# Designing a minibinder for an L,D-transpeptidase

A tryptophan on a helix, close to a second tryptophan, marks this site on an L,D-transpeptidase from Chloroflexota. The starting design, an 84-residue minibinder, touches both rings and pairs two of its strands with strands of the target. All structures and binding effects below are computed rather than measured, however plausible they seem.

Target sequence: MVKEFIVSTGLPGTPTVQGVFRMWVRVRVQTMSGGNRASGTYYSLPNVEWVQYFYEDYSFHGTYWHNNFGHPMSHGCVNMRNEDAEWLFKWAMPEWDGERDWLRTDDANATLVYIHE

Starting binder: QRELPEDADLLEARDRASARSPGAVSVLAARDPEVQRELLAELRRAFAAEGLAFEPGRPLESRRRRRLLRRVIRRFVRRLRARQ

The predicted pose of the binder on its target:
Amino acid sequence: MVKEFIVSTGLPGTPTVQGVFRMWVRVRVQTMSGGNRASGTYYSLPNVEWVQYFYEDYSFHGTYWHNNFGHPMSHGCVNMRNEDAEWLFKWAMPEWDGERDWLRTDDANATLVYIHE
Amino acid sequence: QRELPEDADLLEARDRASARSPGAVSVLAARDPEVQRELLAELRRAFAAEGLAFEPGRPLESRRRRRLLRRVIRRFVRRLRARQ
Repeated sequence: MVKEFIVSTGLPGTPTVQGVFRMWVRVRVQTMSGGNRASGTYYSLPNVEWVQYFYEDYSFHGTYWHNNFGHPMSHGCVNMRNEDAEWLFKWAMPEWDGERDWLRTDDANATLVYIHE
Repeated sequence: QRELPEDADLLEARDRASARSPGAVSVLAARDPEVQRELLAELRRAFAAEGLAFEPGRPLESRRRRRLLRRVIRRFVRRLRARQ
């Protein structure tokens, strides 16, 4: 069975990386920050939910700060509606007990993702 | 016993407009270990036939590798859908 989501990936200047990866670290909720104050690129987004990292600091995650799904919006992450991000989080990690805030998954058990143009 | 939508062997996430915008990409996910093993084995075989090694976890930098990967994935997904 195939489940499809409408998401927003990286902007042309910061495209989402392509390849085959594993969702190896999962975080129920976190503050996402980055950039540089000196260059005017600093950002800090509290309470980002349903985070699943697949490569370095790139992740699938819930997104409350825009509703422009179906169009590129991010700096490389896969932006999802919070309800979709929740579904994917629970689907990819059925062993999650609803209590842990952070989980690391070994490669043998980590969901395989293919990201492509 | 399976009661949830996660009986799905393969998951797809993508931009609604068929990902035609610059910088937009499509995403497929596979959770089932047997599906994962089949896919990785096919990828390794197809890459080896071109004299290339394949390993997950690294961005693909060359257009040749990306095209080969896409071709294998599309063929693999078509076969999975035919099983259902």

Substitutions are always in the binder. Each variant is built on and compared with the current lead, initially the starting design.

## Variant 1

Will the target be bound less tightly after Phe54His and Arg58Ile?

No, about equally tightly, the prediction says. Histidine takes over the loop contact with target Val20, while position 58 only grazes the target with either side chain. The starting design stays.

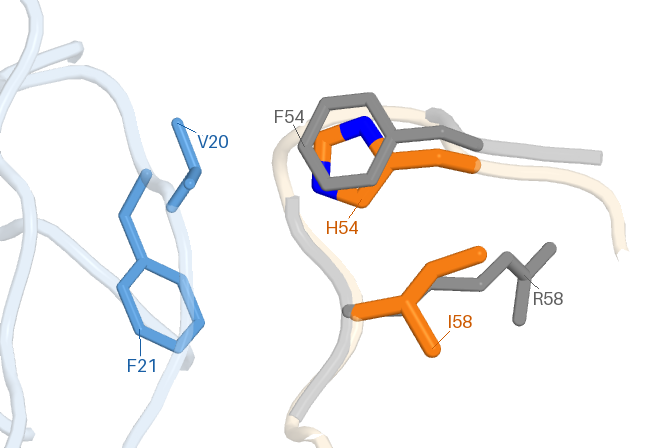
Arg58Ile and Phe54His near target Val20 and Phe21, with old side chains gray, new ones orange and target residues blue. Throughout, dashed lines are the polar contacts of just the one model drawn; some don't hold up in repeat predictions, and the text doesn't count them.

## Variant 2

Do Asp9Glu and Arg31Gln make a worse binder than the current lead?

No, predicted binding is similar, and neither is kept. The longer Glu9 reaches target Trp91. Gln31, also in a loop, still leans on that ring and trades a hydrogen bond to its backbone for bonds to target Thr111 and the Ala92 backbone.

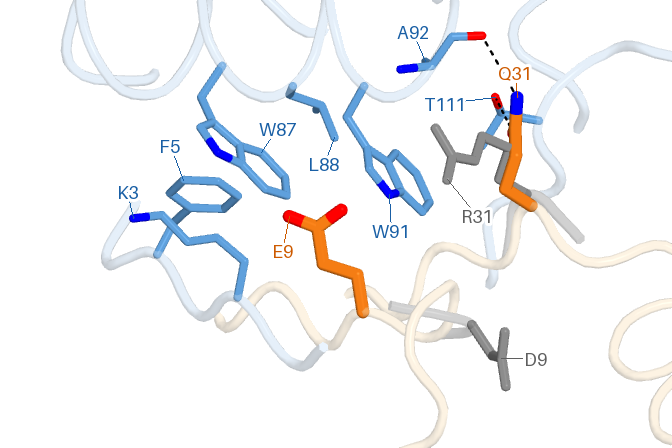
Arg31Gln and Asp9Glu with target Trp87, Trp91, Ala92 and Thr111.

## Variant 3

Can Glu12Arg and Leu69Met be made without losing binding?

Yes, binding is expected to hold steady. On the first strand, Arg12 turns a like-charge encounter with target Glu4 into a salt bridge, while helical Met69 loses target Gly19. Despite the better charge match, the pair earns no place in the lead.

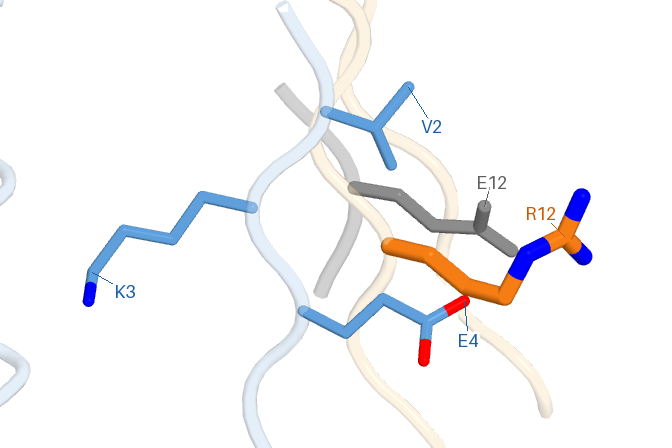
Glu12Arg beside target Val2, Lys3 and Glu4.

## Variant 4

Do Arg16Met and Pro59Leu improve complementarity with the target?

No, modelled binding hardly moves, so the lead stands. Met16 preserves the contact with target Ile6, and Leu59 those with target Val17, Phe21 and Tyr55. Next door, binder Leu60 loses its backbone hydrogen bond to target Gln18.

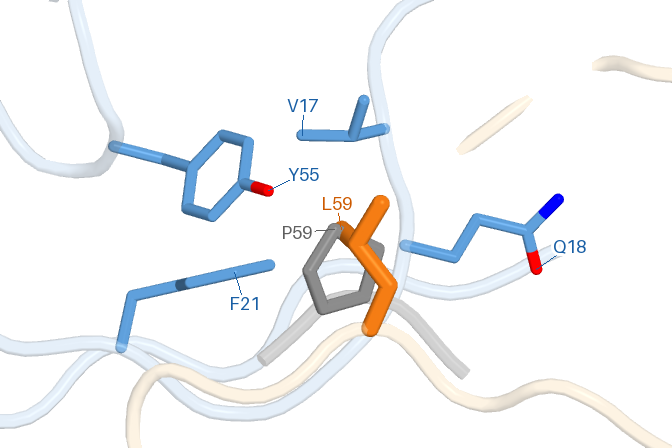
Pro59Leu among target Val17, Gln18, Phe21 and Tyr55.

## Variant 5

Is Leu43Phe with Arg66His a gain, a loss or neutral for binding?

A predicted loss, and both helix substitutions are dropped. Phe43 rests on target Val20, which leucine only brushed, and His66 adds a hydrogen bond to the existing contact with target Gln18. These contacts do not explain the decline.

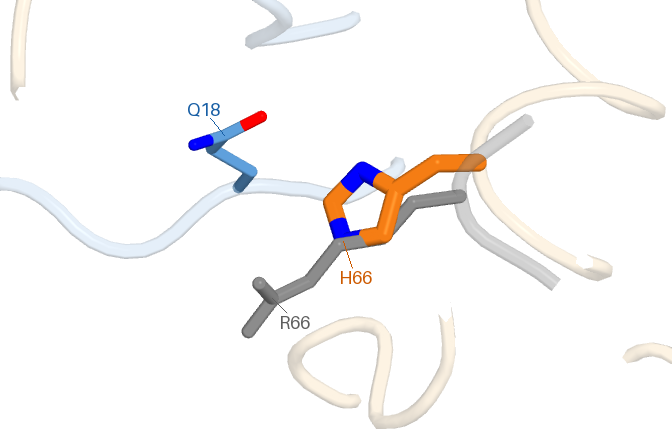
Arg66His next to target Gln18.

## Variant 6

What is the verdict on Asp15Gln and Leu28Met?

Neutral in the prediction, so neither carries forward. Where Asp15 touched target Gly70, glutamine also reaches Val7 and Pro72 and hydrogen-bonds to Thr9. Met28 retains the second strand's backbone bond and packing with target Tyr114. Extra contacts need not mean a better design.

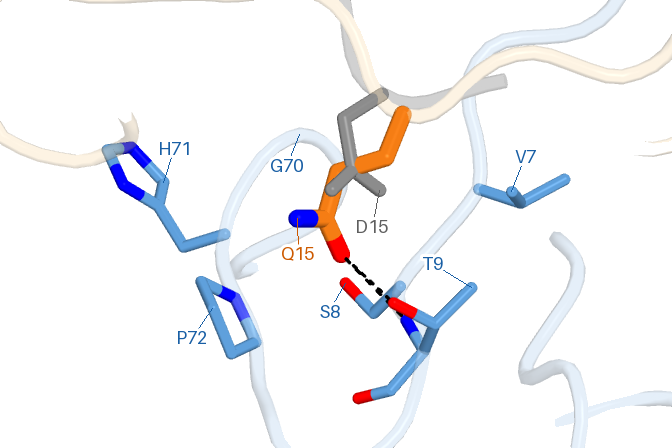
Asp15Gln with target Val7, Thr9, Gly70 and Pro72.

## Variant 7

Will Asp15Tyr and Pro59Ser loosen the hold on the target?

No, the computed hold is about as tight. Tyr15 lies against target Val7 instead of Gly70, and the small, polar Ser59 keeps target Val17 but releases Phe21 and Tyr55. The first strand also loses some backbone pairing, with no evident net cost. The lead is unchanged.

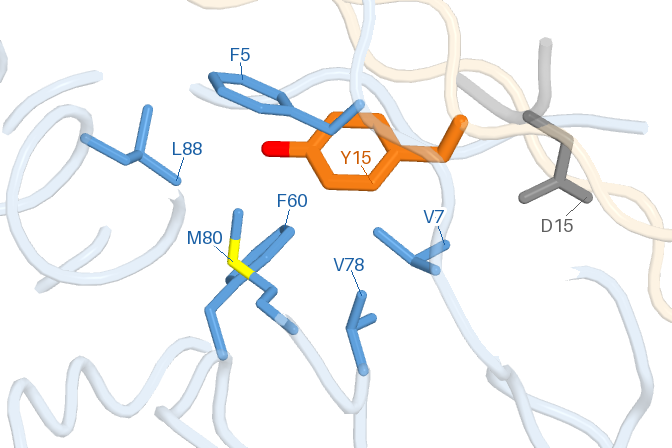
Asp15Tyr near target Phe5, Val7 and Phe60, with the old binder laid onto the new pose.

## Variant 8

Is the binder worse than the current lead after Arg31Tyr and Arg58Phe?

No, it is predicted to bind about the same and is set aside. Tyr31 gives up the hydrogen bond to target Trp91 but spreads across Trp91, Ala92 and Pro94, perhaps an even exchange. Position 58 remains peripheral.

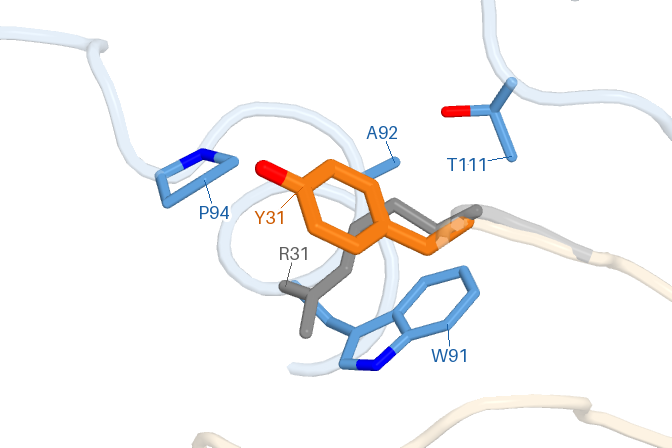
Arg31Tyr beside target Trp91, Ala92 and Pro94.

## Variant 9

Could one order Arg14Tyr with Val27Ser without worrying about binding?

No, predicted binding drops, and the lead stays. Tyr14 preserves the first strand's backbone pairing but forfeits the salt bridge to target Glu4. On the second strand, Ser27 keeps target Phe60 and loses Ile115. Either the missing charge or a hydroxyl in hydrophobic surroundings could be responsible.

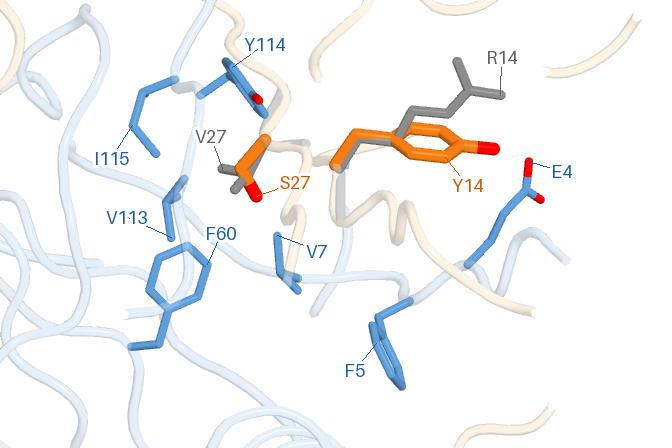
Arg14Tyr and Val27Ser with target Glu4, Phe60 and Ile115.

## Variant 10

Do Leu11Val and Leu60Ala improve the fit at the interface?

Yes, predicted binding improves, and this becomes the current lead. Val11 leaves target Lys3 but stays against Phe5, Trp87, Leu88 and Trp91, while binder Leu10 gains a backbone bond to target Lys3. Ala60 keeps its backbone bond to target Gln18 and loses Gly19. Valine's preference for strands may help, though neither substitution is tested alone.

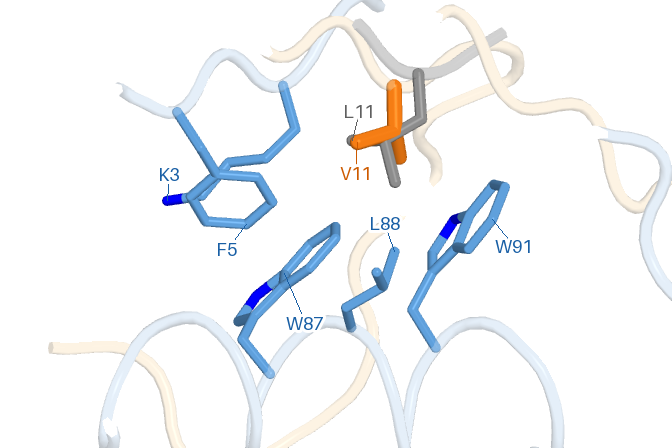
Leu11Val among target Lys3, Phe5, Trp87, Leu88 and Trp91.

## Variant 11

Does Val11Leu with Gln36Ser count as a gain, a loss or neutral?

Neutral, as modelled, so the lead keeps Val11 and Gln36. Leucine regains target Lys3 but loses Phe5 and Leu88. The shorter Ser36, in the second helix, loses hydrogen bonds to target Arg22 and Ala110. That leucine can return cautions against crediting valine alone for the previous gain.

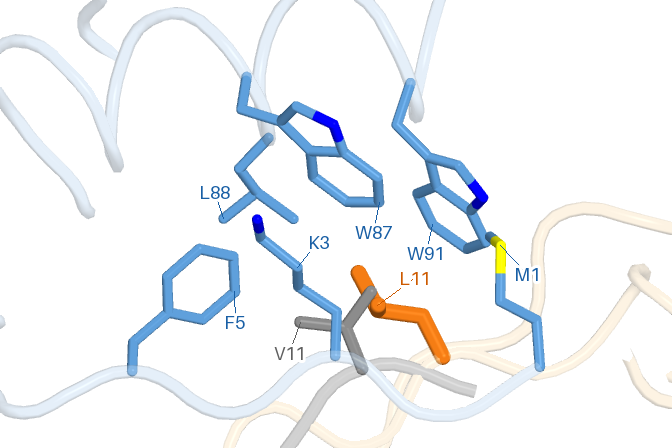
Val11Leu with target Lys3, Phe5, Trp87 and Trp91.

## Variant 12

What is the verdict on Ala17Val and Ala29Gly?

Neutral: expected binding is unchanged, as is the lead. Val17, in the first helix, settles against target Gly70, while removing the methyl group at strand position 29 leaves little contact with target Trp91. The effects may cancel, or both may be small.

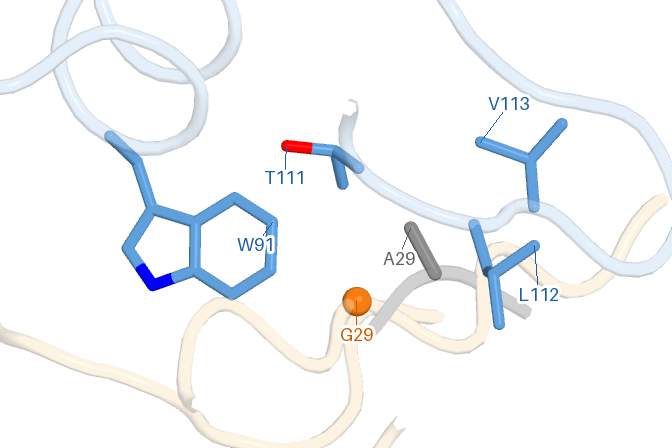
Ala29Gly near target Trp91 and Leu112.

## Variant 13

Will the target be held less tightly after Asp9Ser and Arg16Leu?

No, about equally tightly by prediction. Ser9 loses a backbone hydrogen bond with target Met1, while Leu16 finds a hydrophobic partner in target Ile6, where arginine only skimmed Gly70. Neither is retained.

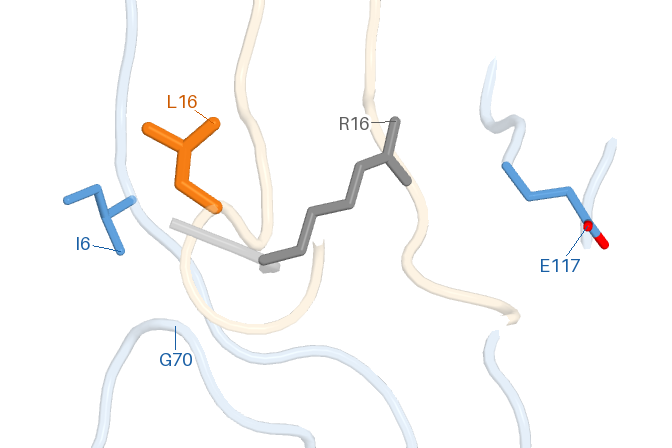
Arg16Leu with target Ile6, Gly70 and Glu117.

## Variant 14

Do Leu28Gly and Pro56Val give a worse binder than the current lead?

No, it is predicted to bind better and takes the lead. Gly28 keeps the backbone bond to target Tyr114 but no longer covers its ring. Binder Leu10 now lies against that tyrosine and binder Glu12 hydrogen-bonds to it, suggesting that glycine makes room for the first strand. Loop residue Val56 adds target Phe21 to its Val20 contact, so either substitution may contribute.

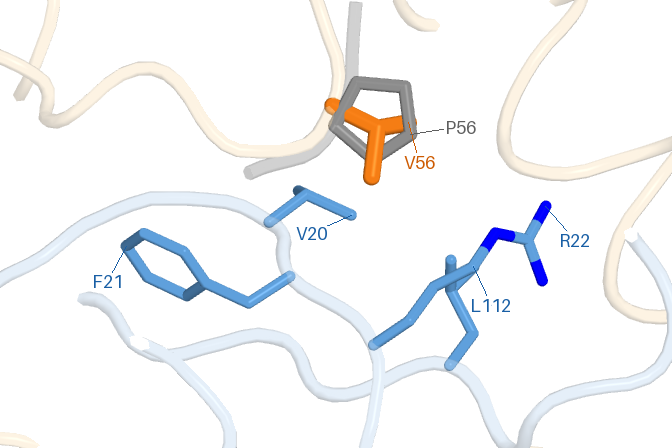
Pro56Val beside target Val20, Phe21 and Arg22.

## Variant 15

Can Ala8Pro and Ser18Ala be introduced without sacrificing binding?

Yes, computed binding holds level, leaving the lead in place. Pro8 keeps its loop against target Met1 and Trp91 and adds Val2, Lys3 and Trp87. Helix position 18 makes no lasting target contact either way.

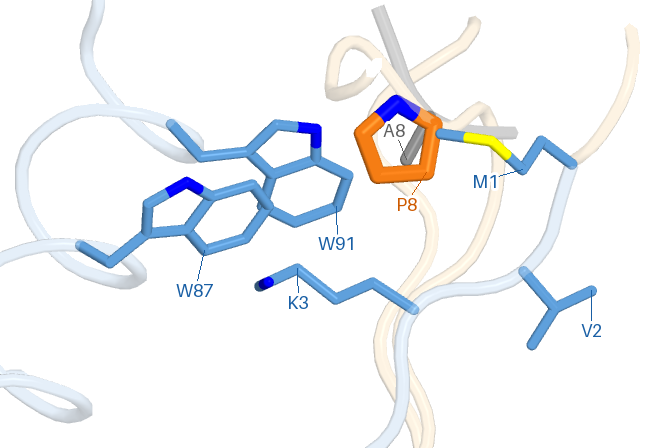
Ala8Pro among target Met1, Val2, Lys3, Trp87 and Trp91.

## Variant 16

Do Val27Trp and Arg31Trp make the surfaces more complementary?

No, predicted binding worsens, and both are discarded. Trp27 abandons target Phe60, Val78 and Ile115 for Tyr114, Trp31 loses hold of target Trp91, and the binder shifts. Tryptophan is probably too large for valine's pocket, although position 31 may share the blame.

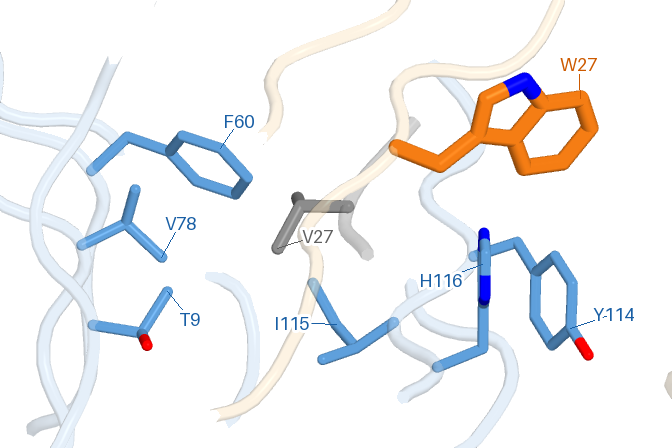
Val27Trp with target Phe60, Val78, Tyr114 and Ile115.

## Variant 17

Which describes Ser26Asp with Val56Leu: gain, loss or neutral?

Neutral, according to the prediction, and the lead stands. Asp26 preserves strand pairing and packing with target His116. Leu56 keeps target Val20 but loses Phe21, which suggests that the latter contact is dispensable.

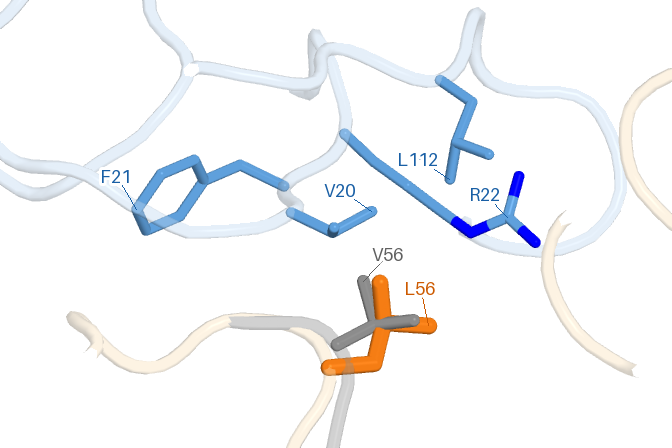
Val56Leu near target Val20 and Phe21.

## Variant 18

What is the verdict on Val27Tyr and Ile73Ser?

Unfavorable, with weaker predicted binding, so neither is adopted. Tyr27 retains target Phe60, Val78 and Ile115 and adds Val7, while helical Ser73 still touches target Tyr114 and His116. Those contacts alone do not explain the loss. Tyrosine may crowd the pocket, or serine may cover the rings less well than isoleucine.

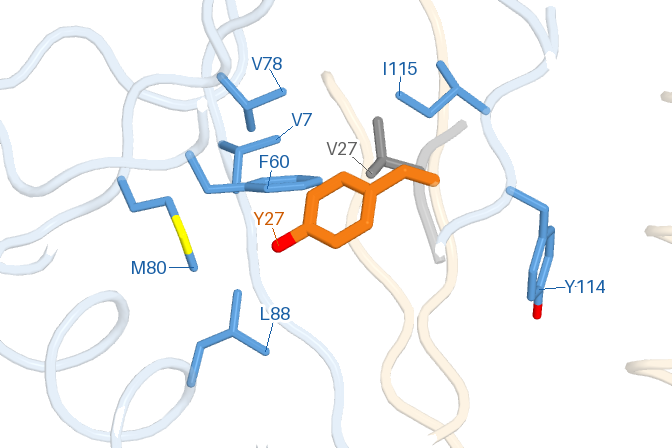
Val27Tyr among target Val7, Phe60, Val78 and Ile115.

## What this target asks of a binder

The best design is variant 14, which carries Leu11Val, Leu28Gly, Pro56Val and Leu60Ala. It is predicted to bind far better than the start, and its interface is modelled with confidence.

Final binder: QRELPEDADLVEARDRASARSPGAVSVGAARDPEVQRELLAELRRAFAAEGLAFEVGRPAESRRRRRLLRRVIRRFVRRLRARQ

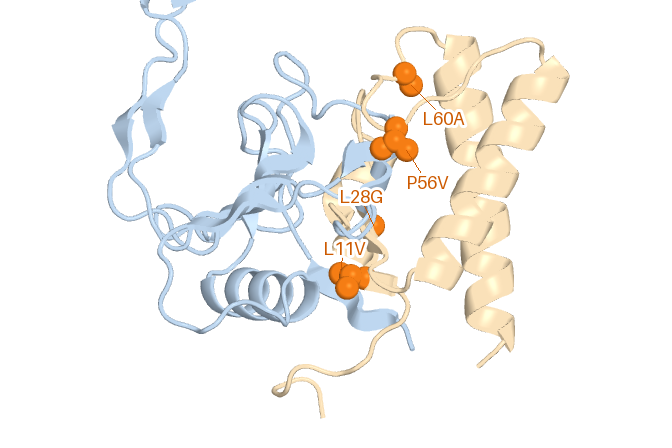
The final complex, with the target pale blue, the binder pale orange and side chains that differ from the start as orange spheres.

The predictions favor two stretches of backbone pairing: binder residues 9 to 14 along target Met1 to Val7, and binder residues 26 to 30 along target His116 to Leu112. Each carries a compact hydrophobic side chain. Position 11 suits valine, or apparently leucine, against target Trp87 and Trp91, and position 27 suits valine against target Phe60, Val78 and Ile115.

They also favor Gly28 beside target Tyr114 together with Val56 on target Val20, and Ala60 at target Gln18 together with Val11, though these gains are seen only in pairs. Binder positions 9, 15, 16, 58 and 59 tolerate varied side chains, and added contacts there bring no evident benefit.

The clearest thing to avoid is a polar or bulky aromatic residue at binder position 27: serine, tryptophan and tyrosine all accompany weaker predicted binding, although always alongside a second substitution. The combination of Leu43Phe and Arg66His is also disfavored.